Side-chain swaps in a nanobody against a Pseudomonas repair protein

The target was a nucleotide excision repair protein from Pseudomonas otitidis, or possibly one domain of it: MAPDIPQDEDERWEWVKYQLRTRGHSLAEVARRLGVSSAAVKNAKRQPYPRVERAIAALLELAPAQLWPERRHPTLGTTGPSTASNVRTTVASDEED

The starting binder was a nanobody: QVQLQESGGGLVEAGGSLRLSCLGSGLISDFLLVGWFRQAPGKEREFVASISMRRGITNYADSVKGRFTISRDNAKNTVYLQMSSLKPEDTAVYYCAGTDENFDDVWGQGTQVTVSS

This is the structural model for those sequences.
């Protein structure tokens, strides 16, 4: 286990905000650099949002799996209409037996 | 944007060792984070290890702690994964990935590692 990351969802989000701040970063910076609203960034608090998770983790020098061990770890290519890959070729999509 | 290419995969006996390399087409140190992921047949891709490019902070999945070591050699523009005490369950395609300054992931093509028992 890396540093003392809170396991509680609400406490973890506050810890993330604090850690970003002490490194000179912020969730507002994440929103700006990703080109999304601050409200969109906050969605990562309660539900999977791979691109935001990657951004936060990278700024904290951690892998996303360490911050959100209970979530599916993100696959690349989910930040846009990747219709051929997400719709038809996504491996985890209803795993053909 | 910098591209990544893995090498060093192959067939190895259980208990053996193997070193994977991840070479950047441009400066690999321009990534914020570089890591290794793996995907076994019929399973989801899973995190293996990562290294932050500024400070060299390393992180590992519990399943590989003590057996795998991620490192970087900026002079050779390469990130390595040294795998030791390999087990059949380590069999997978191993991918190198980097998170760039725009927080986009760049993925290599993957290299097959097969551990025979």
């Amino acid at each position: 286990m890396a540093p003392d990351i809170p396991q509680d969802e609400d406490e973890r989000w506050e810890w993330v905000k604090y850690q970003l701040r002490t490194r000179g970063h912020s969730l507002a910076e994440v929103a700006r650099r990703l080109g999304v609203s601050s409200a969109a960034v906050k969605n990562a608090k309660r539900q999977p949002y791979p691109r935001v998770e990657r951004a936060i983790a990278a700024l904290l020098e951690l892998a996303p799996a360490q911050l959100w061990p209970e979530r599916r770890h993100p696959t690349l290519g989910t930040t846009g209409p990747s219709t051929a890959s997400n719709v038809r070729t996504t491996v985890a999509s209803d795993e053909e037996d | 944007q910098v591209q990544l290419q893995e090498s060093g995969g192959g067939l190895v006996e259980a208990g053996g060792s193997l070193r994977l390399s991840c070479l950047g087409s441009g400066l690999i140190s321009d990534f914020l984070l570089v890591g290794w992921f793996r995907q076994a047949p019929g399973k989801e891709r899973e995190f293996v290890a990562s290294i932050s490019m500024r400070r060299g902070i390393t992180n590992y999945a519990d399943s590989v702690k003590g057996r795998f070591t991620i490192s970087r050699d900026n002079a050779k523009n390469t990130v390595y994964l040294q795998m030791s005490s390999l087990k059949p369950e380590d069999t997978a395609v191993y991918y190198c990935a980097g998170t760039d300054e725009n927080f986009d992931d760049v993925w290599g093509q993957g290299t097959q590692v097969t551990v025979s028992s």

The site was largely helical. The target's Leu34, Ala55, Ala58 and Leu59 offered a nonpolar patch bordered by Arg33, Arg51 and Arg54, and the nanobody's CDR3 loop lay there. CDR2 met the target's Glu61 and Gln66, while framework residues reached Ala63 and Arg72.

Every structure and binding outcome here came from computation, not experiment. Nanobody numbering is sequential, and each variant was built on the best design so far, called the baseline.

The first variant made the swap Asp104→Glu in CDR3, where the aspartate formed a salt bridge with the target's Arg51. Predicted affinity was essentially unchanged, and the baseline stayed. The binder shifted, but the longer acid kept the same bridge.

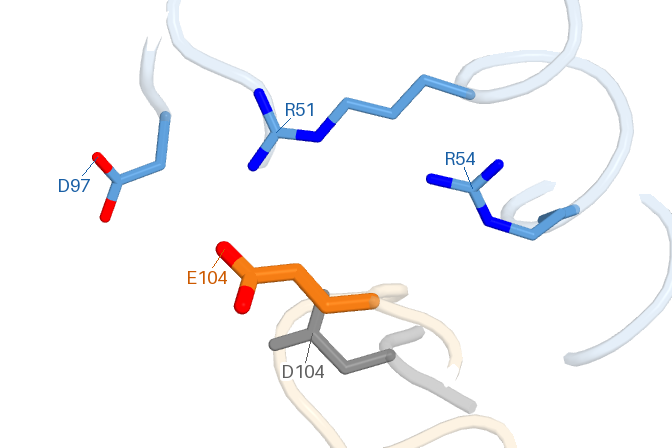
Asp104→Glu near the target's Arg51 and Arg54, with the old side chain gray, the new one orange and target residues blue. Each close-up shows one of several predicted models, with close polar atoms joined by dashes; the text counts only contacts that most of the models share.

The next variant paired Asp104→Glu with Asp105→Tyr, replacing an acid that bridged to the target's Arg54 and touched Leu76. It was a better predicted binder and became the baseline. In a shifted pose, Glu104 took over the Arg54 bridge, while Tyr105 lay against Arg54 and Thr75. Since Glu104 alone had made little difference, the tyrosine's broad ring probably helped, perhaps in concert with it.

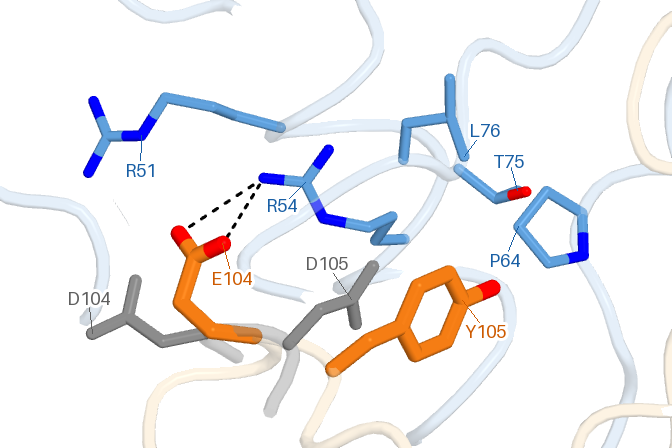
Asp104→Glu and Asp105→Tyr with the target's Arg51, Arg54, Thr75 and Leu76.

Phe103→Arg changed a CDR3 ring nestled among the target's Arg33, Leu34, Arg54, Ala55, Ala58 and Leu59. The swap was predicted to weaken binding sharply, and no reliable pose emerged. A positive charge was probably ill suited to a greasy patch rimmed with arginines.

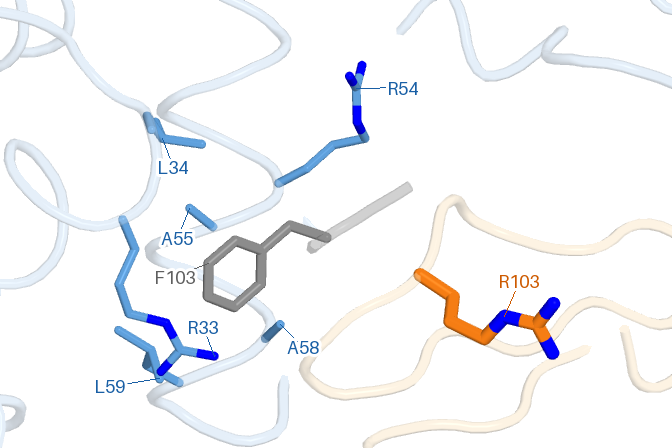
Phe103→Arg, overlaid on the baseline pose, among the target's Arg33, Leu34, Arg54 and Leu59.

In CDR2, Ser52→Arg came with Ile57→Trp. Both original residues touched the target's Glu61, and the serine hydrogen-bonded to it. Predicted affinity fell steeply, leaving the binder's placement uncertain. Arginine can pair with glutamate, but two bulky replacements may have crowded this spot.

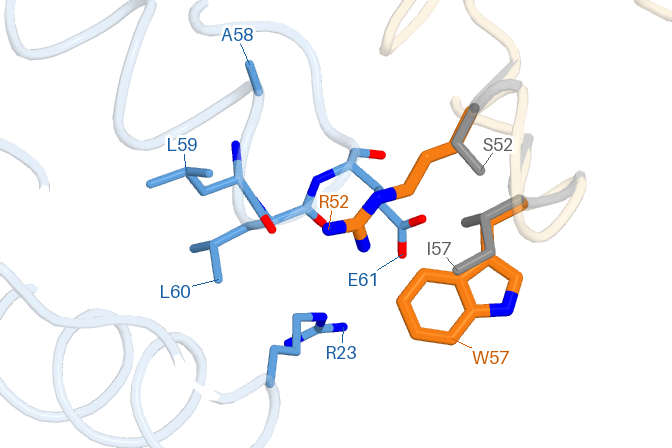
Ser52→Arg and Ile57→Trp, overlaid on the baseline pose, near the target's Arg23 and Glu61.

Another variant combined Leu32→Ile in CDR1 with Asn59→Ile in CDR2. The leucine only grazed the target's Ala58, whereas the asparagine hydrogen-bonded to the backbone of Glu61 and rested on Gln66. This was a much poorer predicted binder, without a dependable pose. Isoleucine's side chain cannot hydrogen-bond, a plausible cause, though the swaps were not separated.

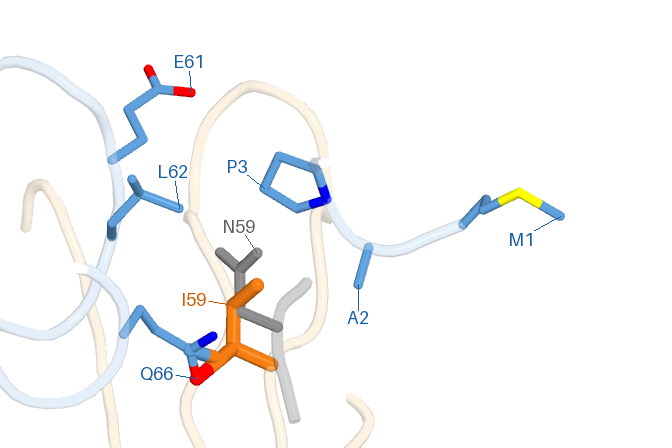
Asn59→Ile beside the target's Glu61, Leu62 and Gln66.

Asn59→Lys changed that same asparagine alone. It was expected to hurt binding, and the complex could not be modelled with confidence. Lysine can donate hydrogen bonds, but may have been too long for so close a contact.

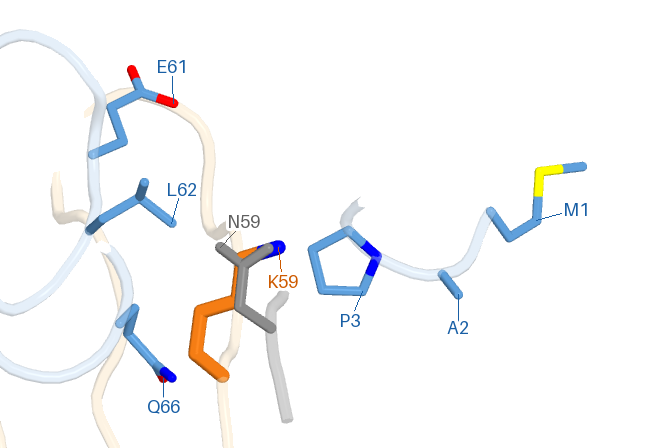
Asn59→Lys beside the target's Glu61, Leu62 and Gln66.

Phe103→Val put a smaller hydrophobic residue in place of the ring on the target's nonpolar patch. It underperformed badly in silico and yielded no trustworthy pose. Valine probably could not span the surface that phenylalanine covered.

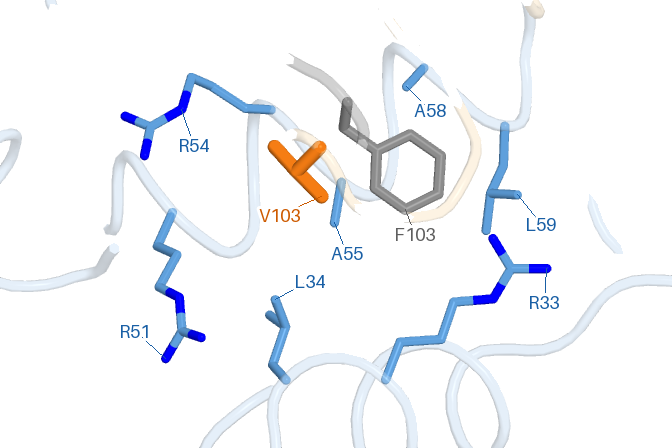
Phe103→Val facing the target's Leu34, Ala55, Ala58 and Leu59.

Ser52→Pro and Phe103→Tyr together altered a hydrogen bond donor to the target's Glu61 and the ring on the patch. Predicted affinity dropped a long way, and the pose was unresolved. Proline lacks serine's hydroxyl, while tyrosine brings one to nonpolar surroundings, so either could have been responsible.

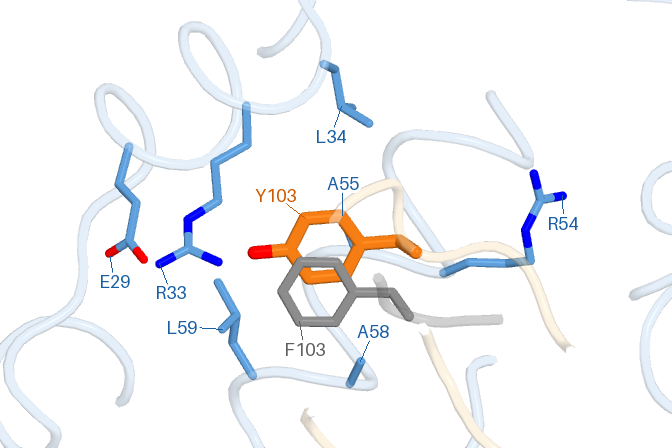
Phe103→Tyr among the target's Arg33, Leu34, Ala58 and Leu59.

Asn59→Phe with Phe103→Gln made the polar contact at the target's Glu61 and Gln66 aromatic, and the aromatic contact at the patch polar. The pair was predicted to weaken binding greatly, with no convincing arrangement of the chains. Each residue plausibly mismatched its surroundings.

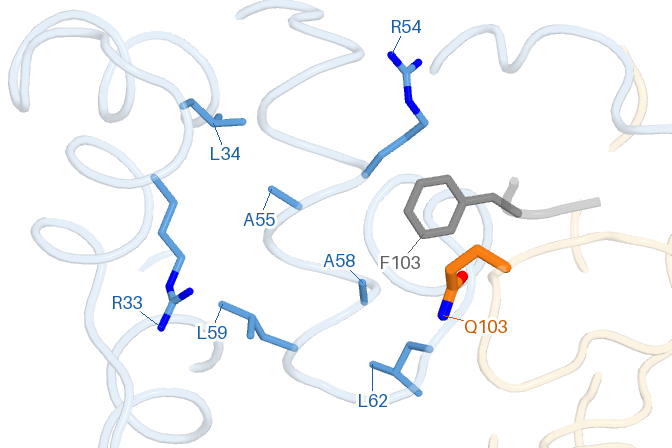
Phe103→Gln facing the target's Leu34, Ala55, Ala58 and Leu59.

Arg55→Tyr replaced a CDR2 arginine that formed a salt bridge with the target's Glu61 but also sat near the like-charged Arg23. The result was a far poorer predicted binder whose position was unclear. The bridge was probably worth more than any relief from repulsion.

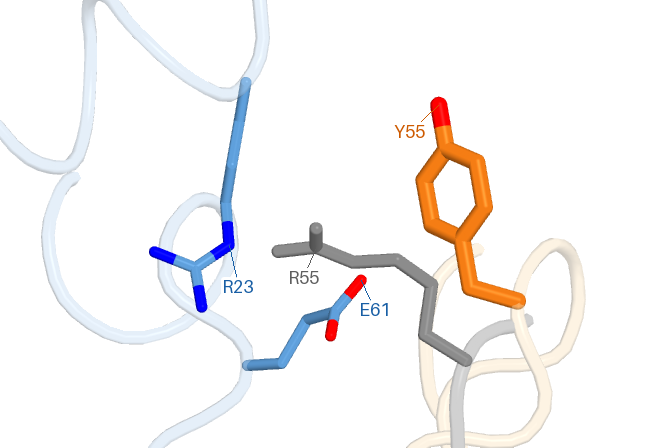
Arg55→Tyr near the target's Arg23 and Glu61.

Next came Ile57→Val and Glu101→Gln. The isoleucine leaned on the target's Glu61, and the CDR3 glutamate hydrogen-bonded through its backbone to Arg33. Predicted affinity rose substantially, making this the baseline. Both contacts survived, and in a shifted pose the binder's Arg55 also packed against Glu61. The smaller valine may have made room, but the contacts did not explain so large a gain or show which swap supplied it.

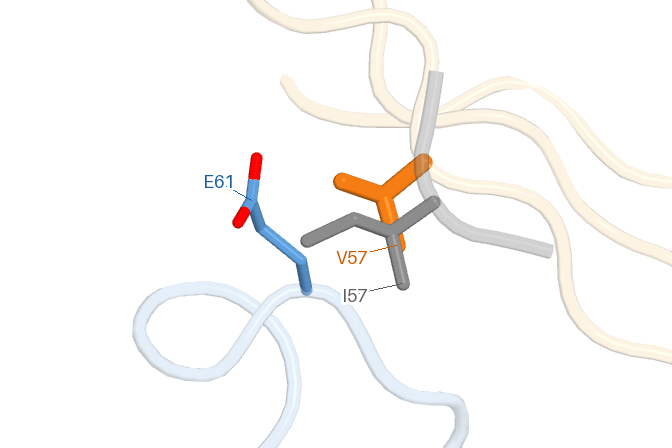
Ile57→Val beside the target's Glu61.

Asn102→Ser and Phe103→Trp changed CDR3 neighbors, one brushing the target's Leu34 and the other covering the patch. The variant underperformed the baseline in silico. Ser102 made no lasting contact, while Trp103 reached Val30 and Leu34 but lost phenylalanine's backbone hydrogen bond to Arg54. The binder moved, and its Ser52 no longer hydrogen-bonded to Glu61. The larger ring may have gained local contact at a cost elsewhere.

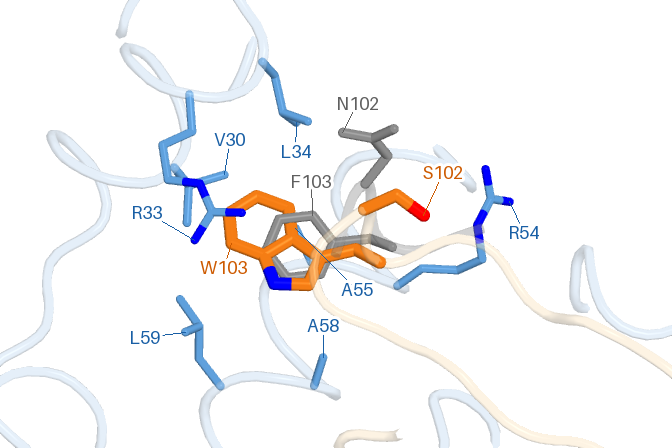
Asn102→Ser and Phe103→Trp with the target's Val30, Arg33, Leu34 and Leu59.

Leu33→Trp was tried with Val57→His. The CDR1 leucine sat against the target's Ala58, Glu61 and Leu62, and the valine against Glu61. These swaps were expected to hurt considerably, and no firm pose was found. Two rings may have been too much bulk around Glu61.

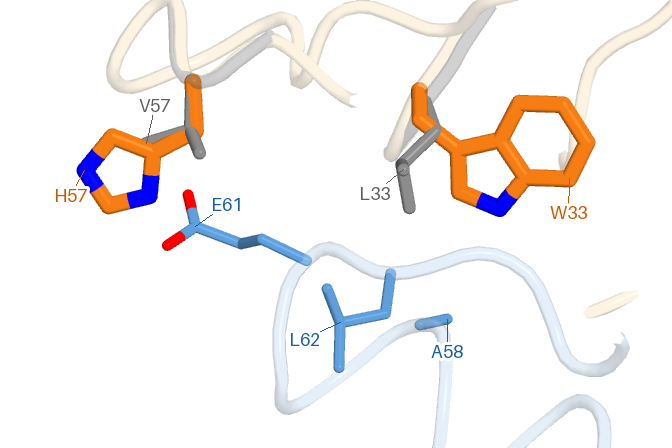
Leu33→Trp and Val57→His, overlaid on the baseline pose, near the target's Ala58, Glu61 and Leu62.

Leu33→His and Asn102→Met replaced the same leucine and the asparagine at the edge of the target's Leu34. Predicted affinity fell markedly. The pose shifted, with His33 hydrogen-bonding to the backbone of Ala58 but leaving Leu62, and Met102 just skimming the target's Arg33. A polar ring may have suited the leucine's place poorly, though the methionine could also have contributed.

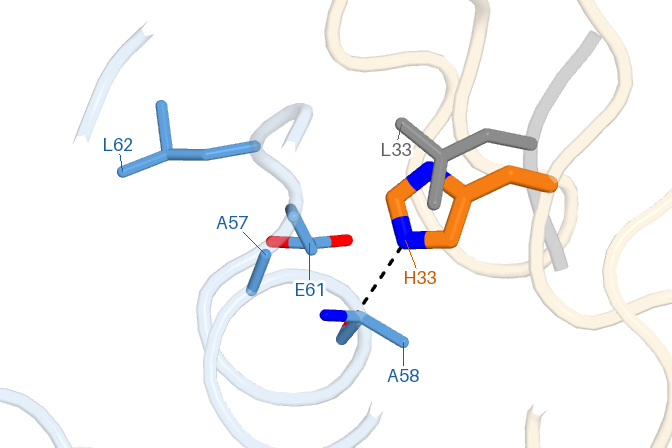
Leu33→His near the target's Ala58, Glu61 and Leu62.

Leu33→Met was a lone swap of that leucine against the target's Ala58, Glu61 and Leu62. It was predicted to strengthen binding and was carried forward. Methionine retained Ala58 and Glu61 but not Leu62, and the binder's Trp107 picked up Gly80. A flexible nonpolar chain may have fitted more comfortably, although the contacts offered no clear explanation.

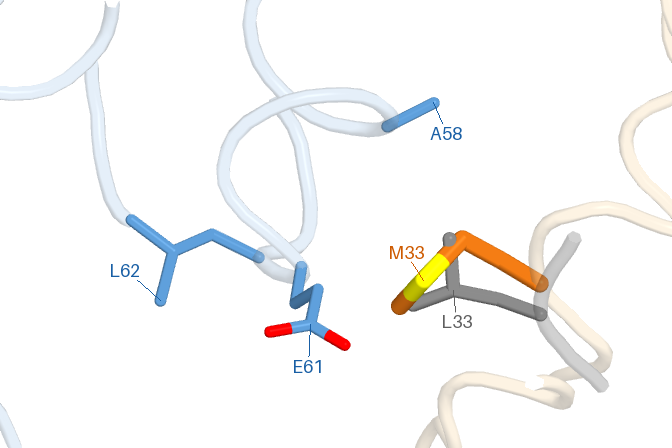
Leu33→Met near the target's Ala58, Glu61 and Leu62.

In CDR2, Ser50→Phe accompanied Asn59→Thr. The serine scarcely reached the target's Ala63, while the asparagine bonded to the Glu61 backbone and touched Leu62 and Gln66. This variant outperformed the baseline in silico and replaced it. Phe50 packed onto Ala63, Thr59 traded the Glu61 hydrogen bond for one to Gln66, and the backbone of the binder's Tyr60 also bonded to Gln66. The ring may have filled spare space, and threonine stayed short and polar, unlike earlier replacements there. Neither swap was tested alone.

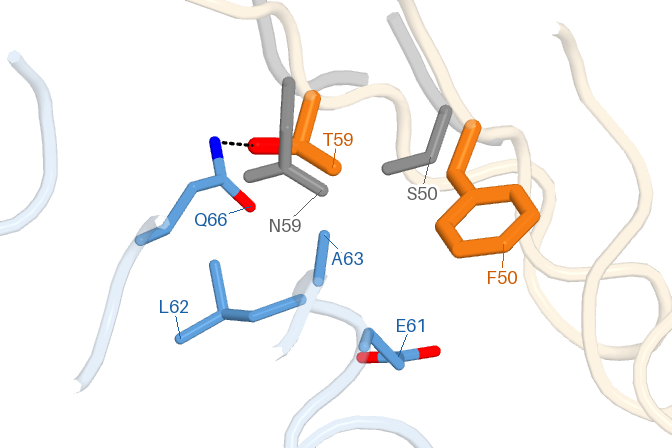
Ser50→Phe and Asn59→Thr with the target's Glu61, Leu62, Ala63 and Gln66.

Ser52→Pro and Val57→Leu altered two residues touching the target's Glu61, including the hydrogen-bonding serine. They gave a much poorer predicted binder. Pro52 still touched Glu61 but without the hydrogen bond, Leu57 hardly reached it, and the binder's Arg55 lost its salt bridge. Unravelling this polar cluster was the likely cost.

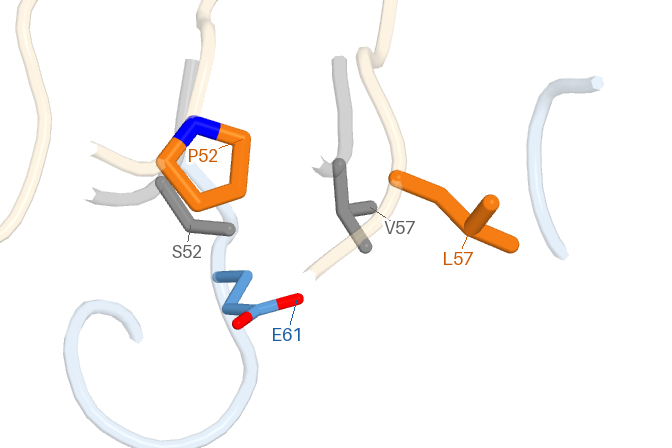
Ser52→Pro and Val57→Leu beside the target's Glu61.

The best design overall carried Leu33→Met, Ser50→Phe, Ile57→Val, Asn59→Thr, Glu101→Gln, Asp104→Glu and Asp105→Tyr. It was a far better predicted binder than the start, with a confidently modelled interface: QVQLQESGGGLVEAGGSLRLSCLGSGLISDFLMVGWFRQAPGKEREFVAFISMRRGVTTYADSVKGRFTISRDNAKNTVYLQMSSLKPEDTAVYYCAGTDQNFEYVWGQGTQVTVSS

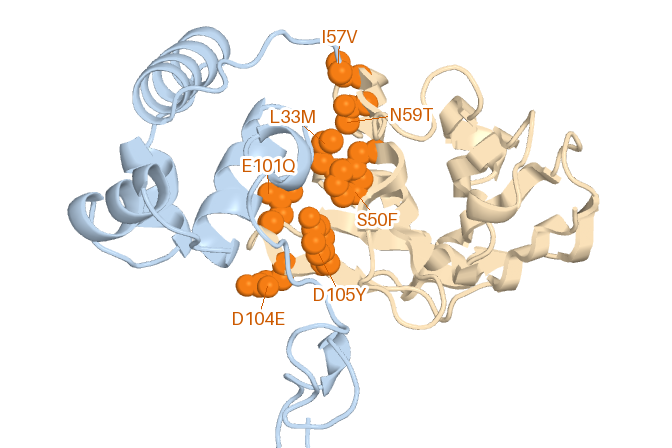
The final complex, with the target pale blue, the binder pale orange and side chains that differ from the start as orange spheres.

The predictions favored two anchors on this target. One was the binder's Phe103 on the patch of Leu34, Ala55, Ala58 and Leu59. Arginine and valine there each lowered predicted affinity sharply, and no variant containing another replacement kept up. The other was a cluster around the target's Glu61, with the binder's Ser52 supplying a hydrogen bond, Arg55 a salt bridge and Val57 compact packing.

Around these anchors, the predictions favored flexible, nonpolar Met33 near the target's Ala58, and aromatic Phe50 on Ala63 together with short, polar Thr59 at Gln66. The target's Arg54 was best served by an acid at binder position 104 and a tyrosine at 105, and its Arg33 accepted hydrogen bonds from neutral Gln101. Several of these choices arrived in pairs, so their separate worth remained uncertain. The predictions argued against charge or a small side chain at 103, lysine at 59, added bulk around Glu61, and giving up the serine and arginine that held it.